A Minibinder for an Iron-Sulfur Cluster Biosynthesis Family Protein

The binder covered a surface of β-strands, neighboring loops and part of a helix on an iron-sulfur cluster biosynthesis family protein from Bacillota, possibly one domain of a longer chain. All structures and effects described here came from computation, not from experiment.

Target sequence: MKVTVKDAAVNELKRLLESTGKEYLRFEIGAKTCCDYIFTLIPSEKTDRDAEMEDSGIKFLIYEDIKDTYEEAIVDYVAEGFARGLKIELK

Starting 69-residue binder: EEEEEIVAEEDDYYYNNYYIYIYKRGGKLYATLRAKGLPTIVVVFRRATPSAIAIARRVLRRLARRLLQ

Predicted complex (target, then binder):
Amino acid sequence: MKVTVKDAAVNELKRLLESTGKEYLRFEIGAKTCCDYIFTLIPSEKTDRDAEMEDSGIKFLIYEDIKDTYEEAIVDYVAEGFARGLKIELK
Amino acid sequence: EEEEEIVAEEDDYYYNNYYIYIYKRGGKLYATLRAKGLPTIVVVFRRATPSAIAIARRVLRRLARRLLQ
């Protein structure tokens, strides 16, 4: 799986790592709906279950058993109306 | 006109540590988590169904608790 971090998200991701003191951000499934798998980013330690990825100087993890389900993870910062913050999409 | 419709709102008034705001726009749900000292996180559901609203609340509550530990 490839990770693409948009320039607008880089500082916010660094802020998330700094405020939690962790070295990695893991893509975790937070929920499954009939139409979507909803992902969250969780500051974490690397485990034997994780595959490691990197983009823009930021390290990411995903569990090996789901990494091949998706071709790309996109981490962006959205600012549309009242929706302003980090947004994650796996496709 | 396709405006934002607030469908759920949750505030941690006692500790003032996080605020969850979920609204519907263009058939999608935008679930926003604001937490003290952390960047704001937006989760988007492609279809704004009643079950998606309940799931969004649960996801964001869990996320807030994990991030604010």
């Amino acid at each position: 799986m490839k990770v693409t971090v948009k320039d607008a998200a880089v500082n916010e991701l660094k802020r998330l790592l700094e405020s939690t003191g962790k070295e990695y951000l893991r893509f975790e499934i937070g929920a499954k709906t009939c139409c979507d798998y909803i992902f969250t980013l969780i500051p974490s330690e690397k485990t034997d279950r994780d595959a490691e990825m990197e983009d823009s100087g930021i390290k990411f993890l995903i569990y090996e058993d789901i990494k091949d389900t998706y071709e790309e993870a996109i981490v962006d910062y959205v600012a549309e109306g009242f929706a302003r913050g980090l947004k994650i999409e796996l496709k | 006109e396709e405006e934002e419709e607030i469908v759920a709102e949750e505030d941690d008034y006692y500790y003032n540590n996080y605020y969850i705001y979920i609204y519907k726009r263009g058939g999608k749900l935008y679930a926003t988590l604001r937490a003290k000292g952390l960047p704001t996180i937006v989760v988007v559901f492609r279809r704004a169904t009643p079950s998606a609203i309940a799931i969004a609340r649960r996801v964001l509550r869990r996320l807030a608790r994990r991030l604010l530990q």

At the outset, binder Thr40 and Val42 formed backbone hydrogen bonds with target Leu86, and the binder's helix lay across target Ala31, Thr40, Ile42 and Pro43. Every mutation below was made in the binder.

1. Taken together, p.Thr32Val and p.Ile41Phe were predicted to favor binding. Binder Val32 met target Ala83, where threonine had made no steady contact. Binder Ile41 had only grazed target Leu86, whereas phenylalanine rested against both Leu86 and Ile88. Either nonpolar contact could have helped, and the mutant became the current lead.

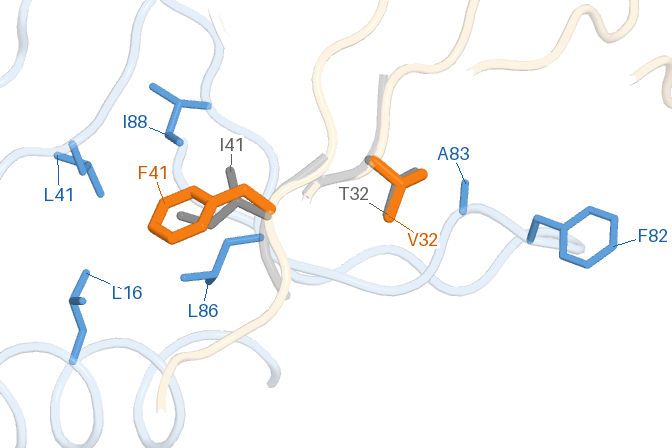
Binder p.Ile41Phe and p.Thr32Val near target Ala83, Leu86 and Ile88, with old side chains gray, new ones orange and target residues blue. Dashes in these pictures mark polar contacts in a single prediction; the text counts only contacts that most of the models share.

2. With p.Lys36Pro, p.Thr40Gly and p.Val43Leu, predicted affinity improved over the current lead. Binder Gly40 gave up threonine's contacts with target Arg84 and Gly85 but kept the backbone bond to Leu86. Binder Leu43 touched target Ile38 as valine had, and neither residue at position 36 engaged the target steadily. Binder Arg34 also came near the like-charged target Arg84. These contacts did not explain the gain, but all three mutations were carried forward.

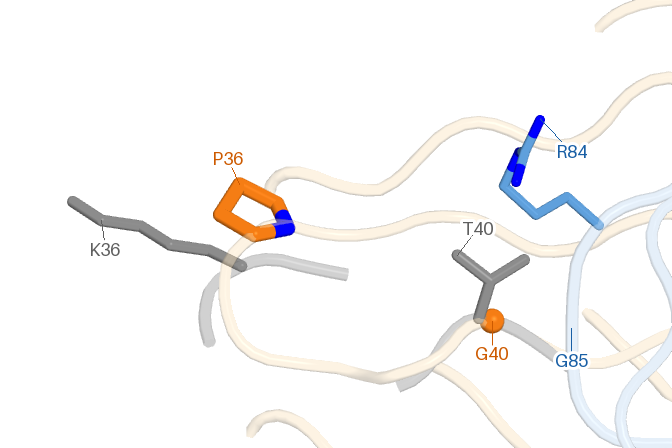
Binder p.Thr40Gly and p.Lys36Pro, shown with target Arg84 and Gly85.

3. The mutant combining p.Gly40Lys and p.Phe41Leu showed a large predicted loss in affinity. Both original residues had engaged target Leu86, and no reliable binding arrangement emerged for their replacements. A positive charge near target Arg84 or the loss of the aromatic ring might have been responsible. The pair was discarded.

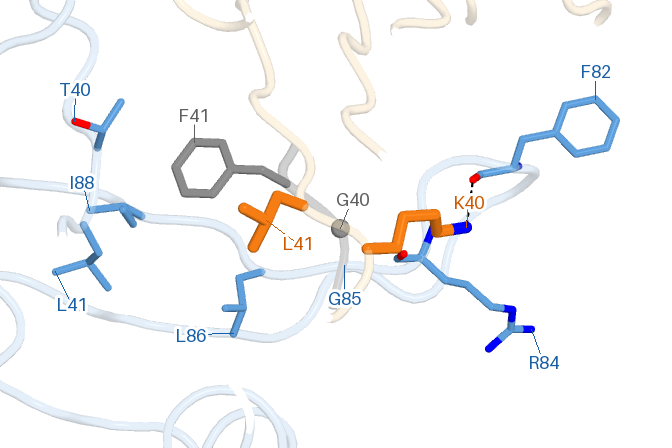
Binder p.Gly40Lys and p.Phe41Leu beside target Arg84, Leu86 and Ile88.

4. Introducing p.Pro39Ser and p.Gly40Ile seemed, in the model, to diminish affinity sharply. Binder Pro39 had lain against target Glu12 and Leu86, but the mutant could not be placed with confidence. Trading a rigid proline for serine and a flexible glycine for a β-branched residue may have disturbed the loop that bonded to Leu86. Neither mutation was kept.

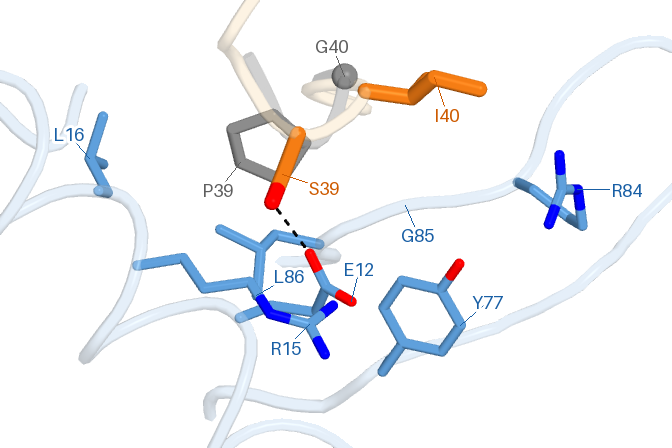
Binder p.Pro39Ser and p.Gly40Ile near target Glu12, Leu16 and Leu86.

5. As a group, p.Tyr21Arg, p.Tyr30Met and p.Arg34Lys appeared roughly neutral for predicted binding. Binder Arg21 still touched target Phe82 but lacked tyrosine's hydrogen bond to its backbone. Binder Met30 brushed target Ala83, while Lys34 left the like-charged target Arg84 and grazed Phe82. Binder Glu4 and Pro39 lost touch with target Phe82 and Glu12, respectively. Reduced repulsion may have offset these losses, and the current lead stood.

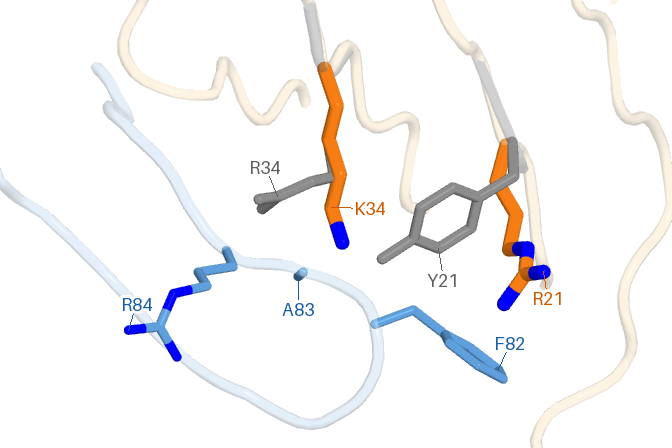
Binder p.Tyr21Arg and p.Arg34Lys beside target Phe82, Ala83 and Arg84.

6. After p.Glu4Ile and p.Val42Gln, computed affinity fell below that of the current lead. Binder Val42 had nestled among target Val78, Ala83, Arg84 and Gly85. Glutamine kept the backbone bond to Leu86 and added a hydrogen bond to the Ala83 backbone, but lost that packing. Binder Tyr23 lost its own bond to target Ala83, and Ile4 reached target Phe82 less well than glutamate had. The new polar contact probably compensated poorly for these losses, and the mutant was set aside.

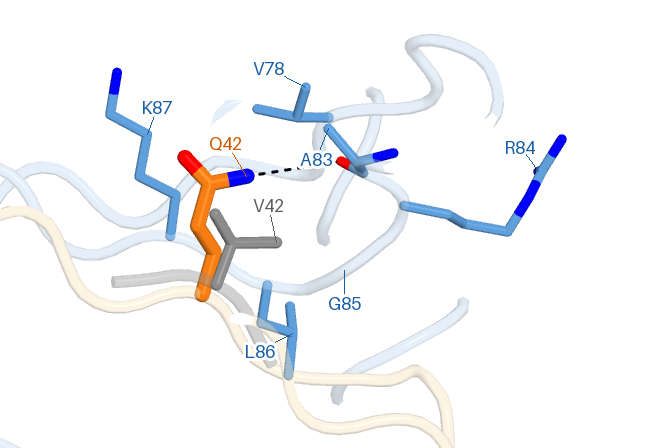
Binder p.Val42Gln among target Val78, Ala83, Arg84, Gly85 and Leu86.

7. The single mutant p.Phe41Ile gave a predicted loss in affinity. Isoleucine still contacted target Leu86, but binder Val42 and Val59 lost contact with target Val78 and Gly30, respectively. This reversal isolated a benefit of phenylalanine, whose larger ring may have helped seat the surrounding interface. Phe41 was retained.

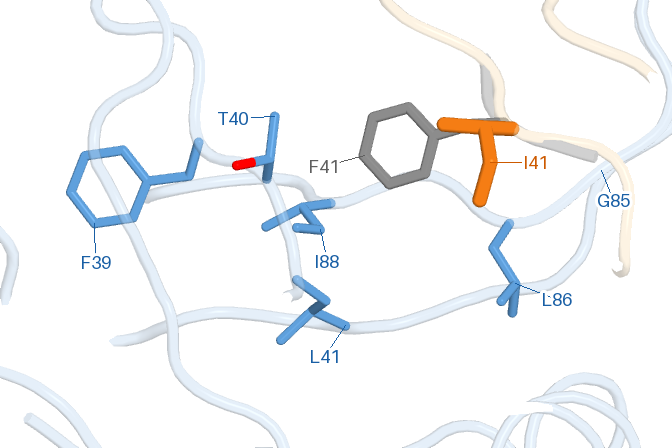
Binder p.Phe41Ile near target Leu41, Leu86 and Ile88.

8. Pairing p.Gly40Thr with p.Phe41Arg was predicted to weaken binding greatly. The contacts of both positions with target Leu86 gave way to a complex too uncertain to interpret. Threonine had been accommodated in the starting binder, so the likelier cause was arginine's charge facing a hydrophobic patch, although it was not tested alone. The current lead was unchanged.

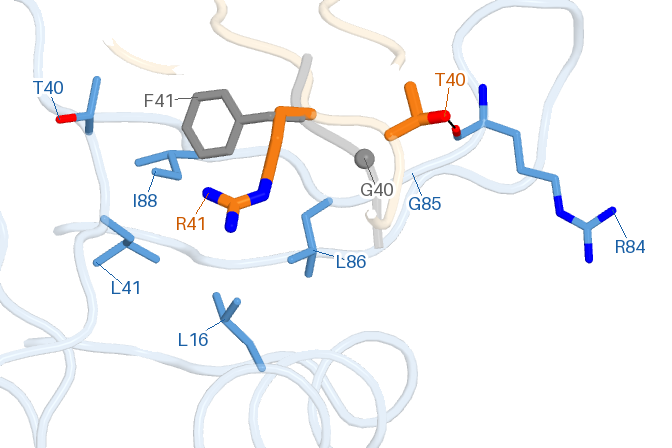
Binder p.Phe41Arg and p.Gly40Thr near target Arg84, Leu86 and Ile88.

9. Together, p.Arg25Lys and p.Tyr30Arg appeared to make little difference to modelled binding. Binder Arg30 formed a salt bridge with target Glu80, where tyrosine had made no steady contact. Meanwhile, binder Lys25 lost arginine's faint contacts with target Glu80 and Gly81, and Tyr21 lost its hydrogen bond to target Phe82. The salt bridge brought no net advantage, and neither mutation was adopted.

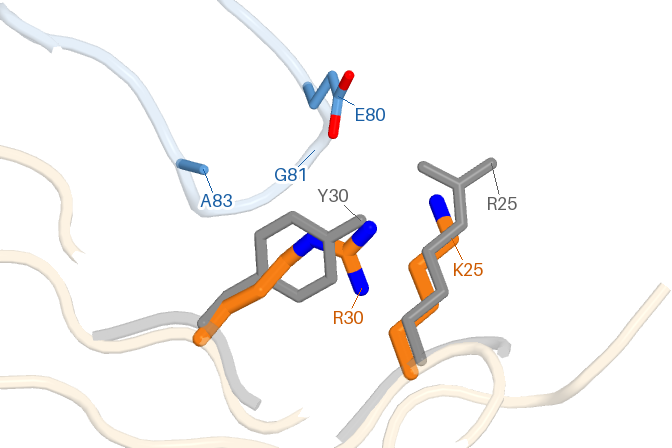
Binder p.Arg25Lys and p.Tyr30Arg beside target Glu80, Gly81 and Ala83.

10. With p.Phe41Val and p.Leu43Asp, predicted affinity dropped far below that of the current lead. The original binder residues had covered target Leu86 and Ile38, respectively, and no dependable complex was obtained without them. Shrinking one hydrophobic side chain and charging the other plausibly undermined the strand's nonpolar contacts. Both mutations were dropped.

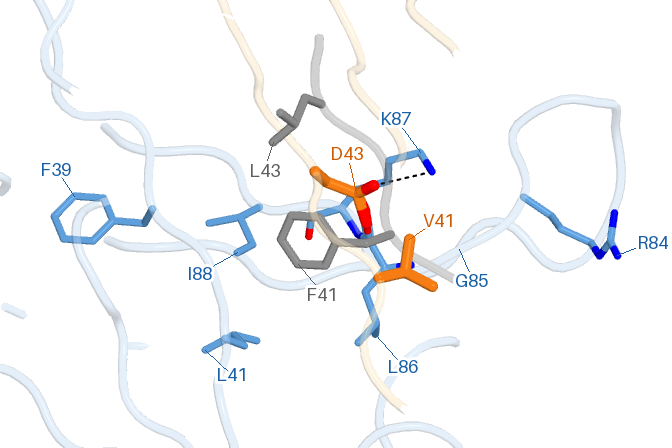
Binder p.Phe41Val and p.Leu43Asp near target Phe39, Leu86 and Ile88.

11. The mutant carrying p.Ala31Gly and p.Leu63Tyr showed a computed gain in affinity. On the binder's helix, Leu63 had touched only target Thr40. Tyrosine extended across target Thr40, Leu41 and Ile42 and hydrogen-bonded to the Leu41 backbone. Binder position 31 made no steady contact before or after, which made tyrosine the more plausible contributor. Despite losing the salt bridge between binder Arg46 and target Asp36, this mutant became the current lead.

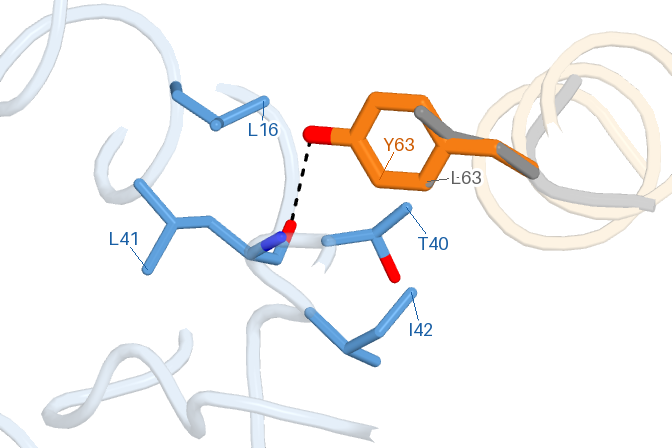
Binder p.Leu63Tyr beside target Thr40, Leu41 and Ile42.

12. Combining p.Phe41Ile and p.Tyr63Leu seemed to reduce predicted affinity severely. Binder position 41 kept target Leu86 but lost Thr40 and Ile88, while position 63 kept only target Thr40. Binder Val42 and Val59 also parted from target Val78 and Ala31, and new contacts from Tyr23 did not make up the deficit. The drop exceeded that for p.Phe41Ile alone, suggesting that both rings contributed, and both were retained.

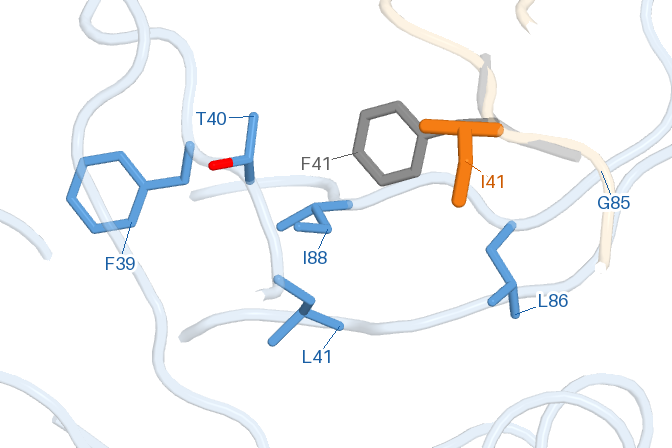
Binder p.Phe41Ile near target Thr40, Leu86 and Ile88.

13. Taken on its own, p.Gly40Val was predicted to disfavor binding. Valine preserved the backbone bond to target Leu86 and, like the original threonine, touched Arg84 and Gly85. However, binder Val42 lost target Val78, and hydrogen bonds from binder Tyr21 and Tyr23 to target Phe82 and Ala83 were replaced by others along the same stretch. A side chain here may have shifted the neighboring strands, so glycine stayed.

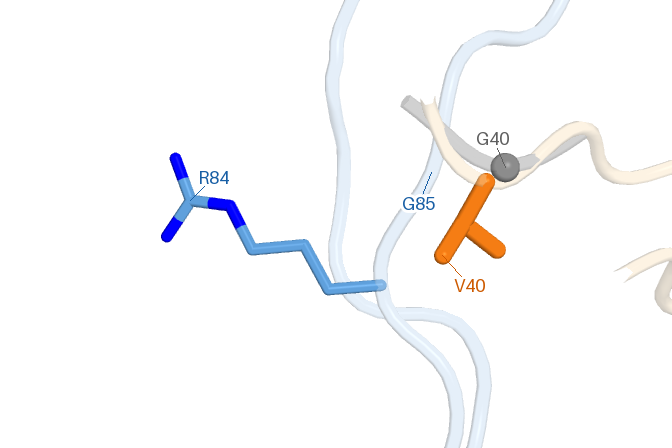
Binder p.Gly40Val beside target Arg84 and Gly85.

14. With p.Tyr23Asn, p.Val42Ile and p.Leu43Ile, modelled affinity declined from that of the current lead. Binder Asn23 still touched target Phe82 but lacked tyrosine's hydrogen bond to the Ala83 backbone. Binder Ile42 kept valine's contacts and added target Lys87, while Ile43 remained against target Ile38. Several other binder residues gained or lost contact with target Phe82. The missing hydrogen bond was one possible cause, and the mutant was not kept.

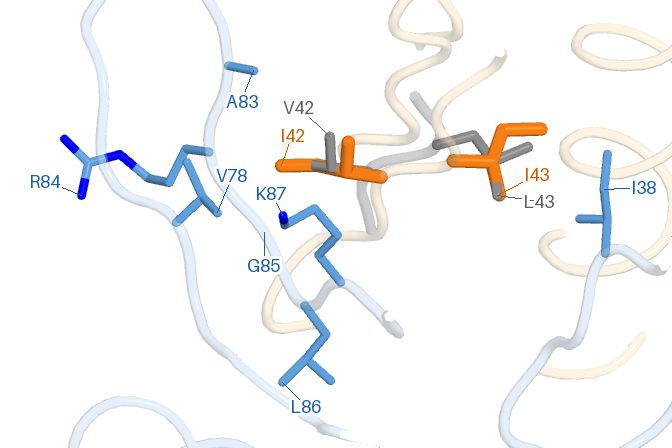
Binder p.Val42Ile and p.Leu43Ile near target Ile38, Val78, Ala83 and Lys87.

15. The single mutant p.Glu3Pro gave a predicted gain in affinity. Binder Glu3, in a loop near the amino terminus, had made no steady contact, whereas proline lay against target Phe82. Its rigid, nonpolar ring probably suited that aromatic side chain, and the mutant became the current lead.

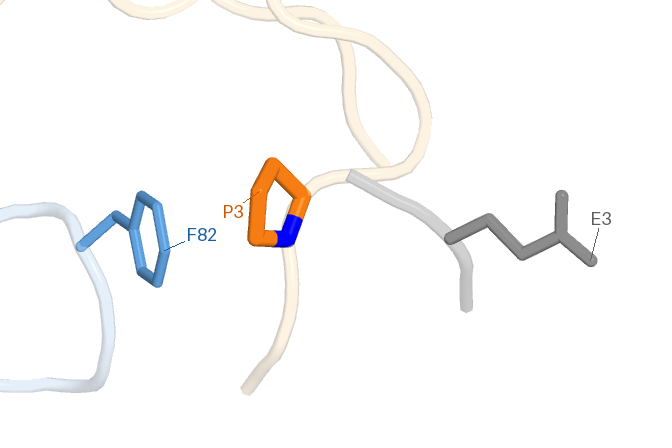
Binder p.Glu3Pro beside target Phe82, with the old binder laid onto the new pose.

16. The mutation p.Val44Thr seemed to leave computed affinity essentially intact. Both side chains rested against target Lys87. They are similar in shape, and a site beside a lysine could presumably accommodate a hydroxyl group. Valine was retained.

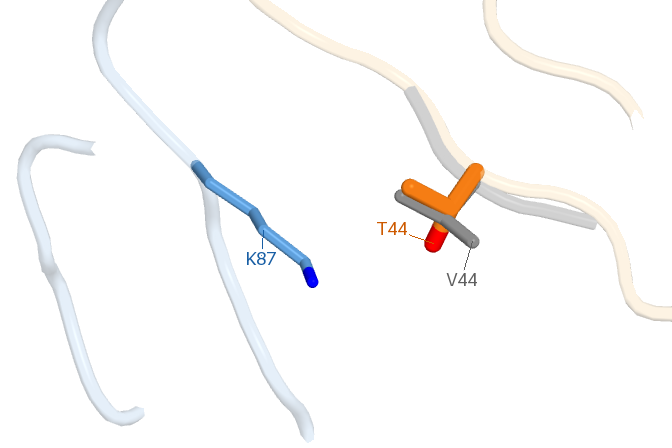
Binder p.Val44Thr beside target Lys87.

The best design was mutant 15, which carried p.Glu3Pro, p.Ala31Gly, p.Thr32Val, p.Lys36Pro, p.Thr40Gly, p.Ile41Phe, p.Val43Leu and p.Leu63Tyr. It was predicted to bind far better than the starting design, with a confidently modelled interface.

Final binder sequence: EEPEEIVAEEDDYYYNNYYIYIYKRGGKLYGVLRAPGLPGFVLVFRRATPSAIAIARRVLRRYARRLLQ

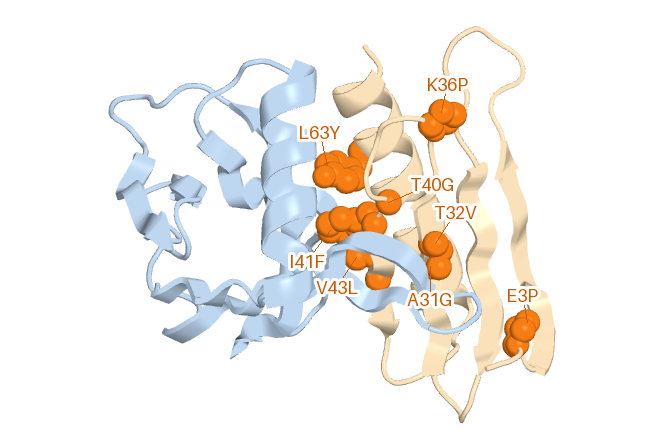
The whole final complex, with the target pale blue, the binder pale orange and side chains that differ from the start as orange spheres.

For this target, the predictions favored a binder whose backbone bonded to target Leu86 through positions 40 and 42. Glycine was preferred at binder position 40 and phenylalanine at 41, covering target Leu86 and Ile88. The best design also placed nonpolar residues around them: Pro39 against target Leu16, Val42 against target Val78 and Ala83, and Leu43 against target Ile38. Tyrosine at binder position 63 offered both a broad ring and a hydrogen bond to target Leu41. Target Phe82 was best served by proline at binder position 3, alongside Tyr21 and Tyr23.

The predictions argued against valine at binder position 40 and isoleucine at 41. Other replacements at positions 39 to 43, especially charged or polar ones, also fared poorly, though only in combinations that left individual blame uncertain. Threonine at position 44 was tolerated, and the mutant that added a salt bridge to target Glu80 offered no predicted advantage.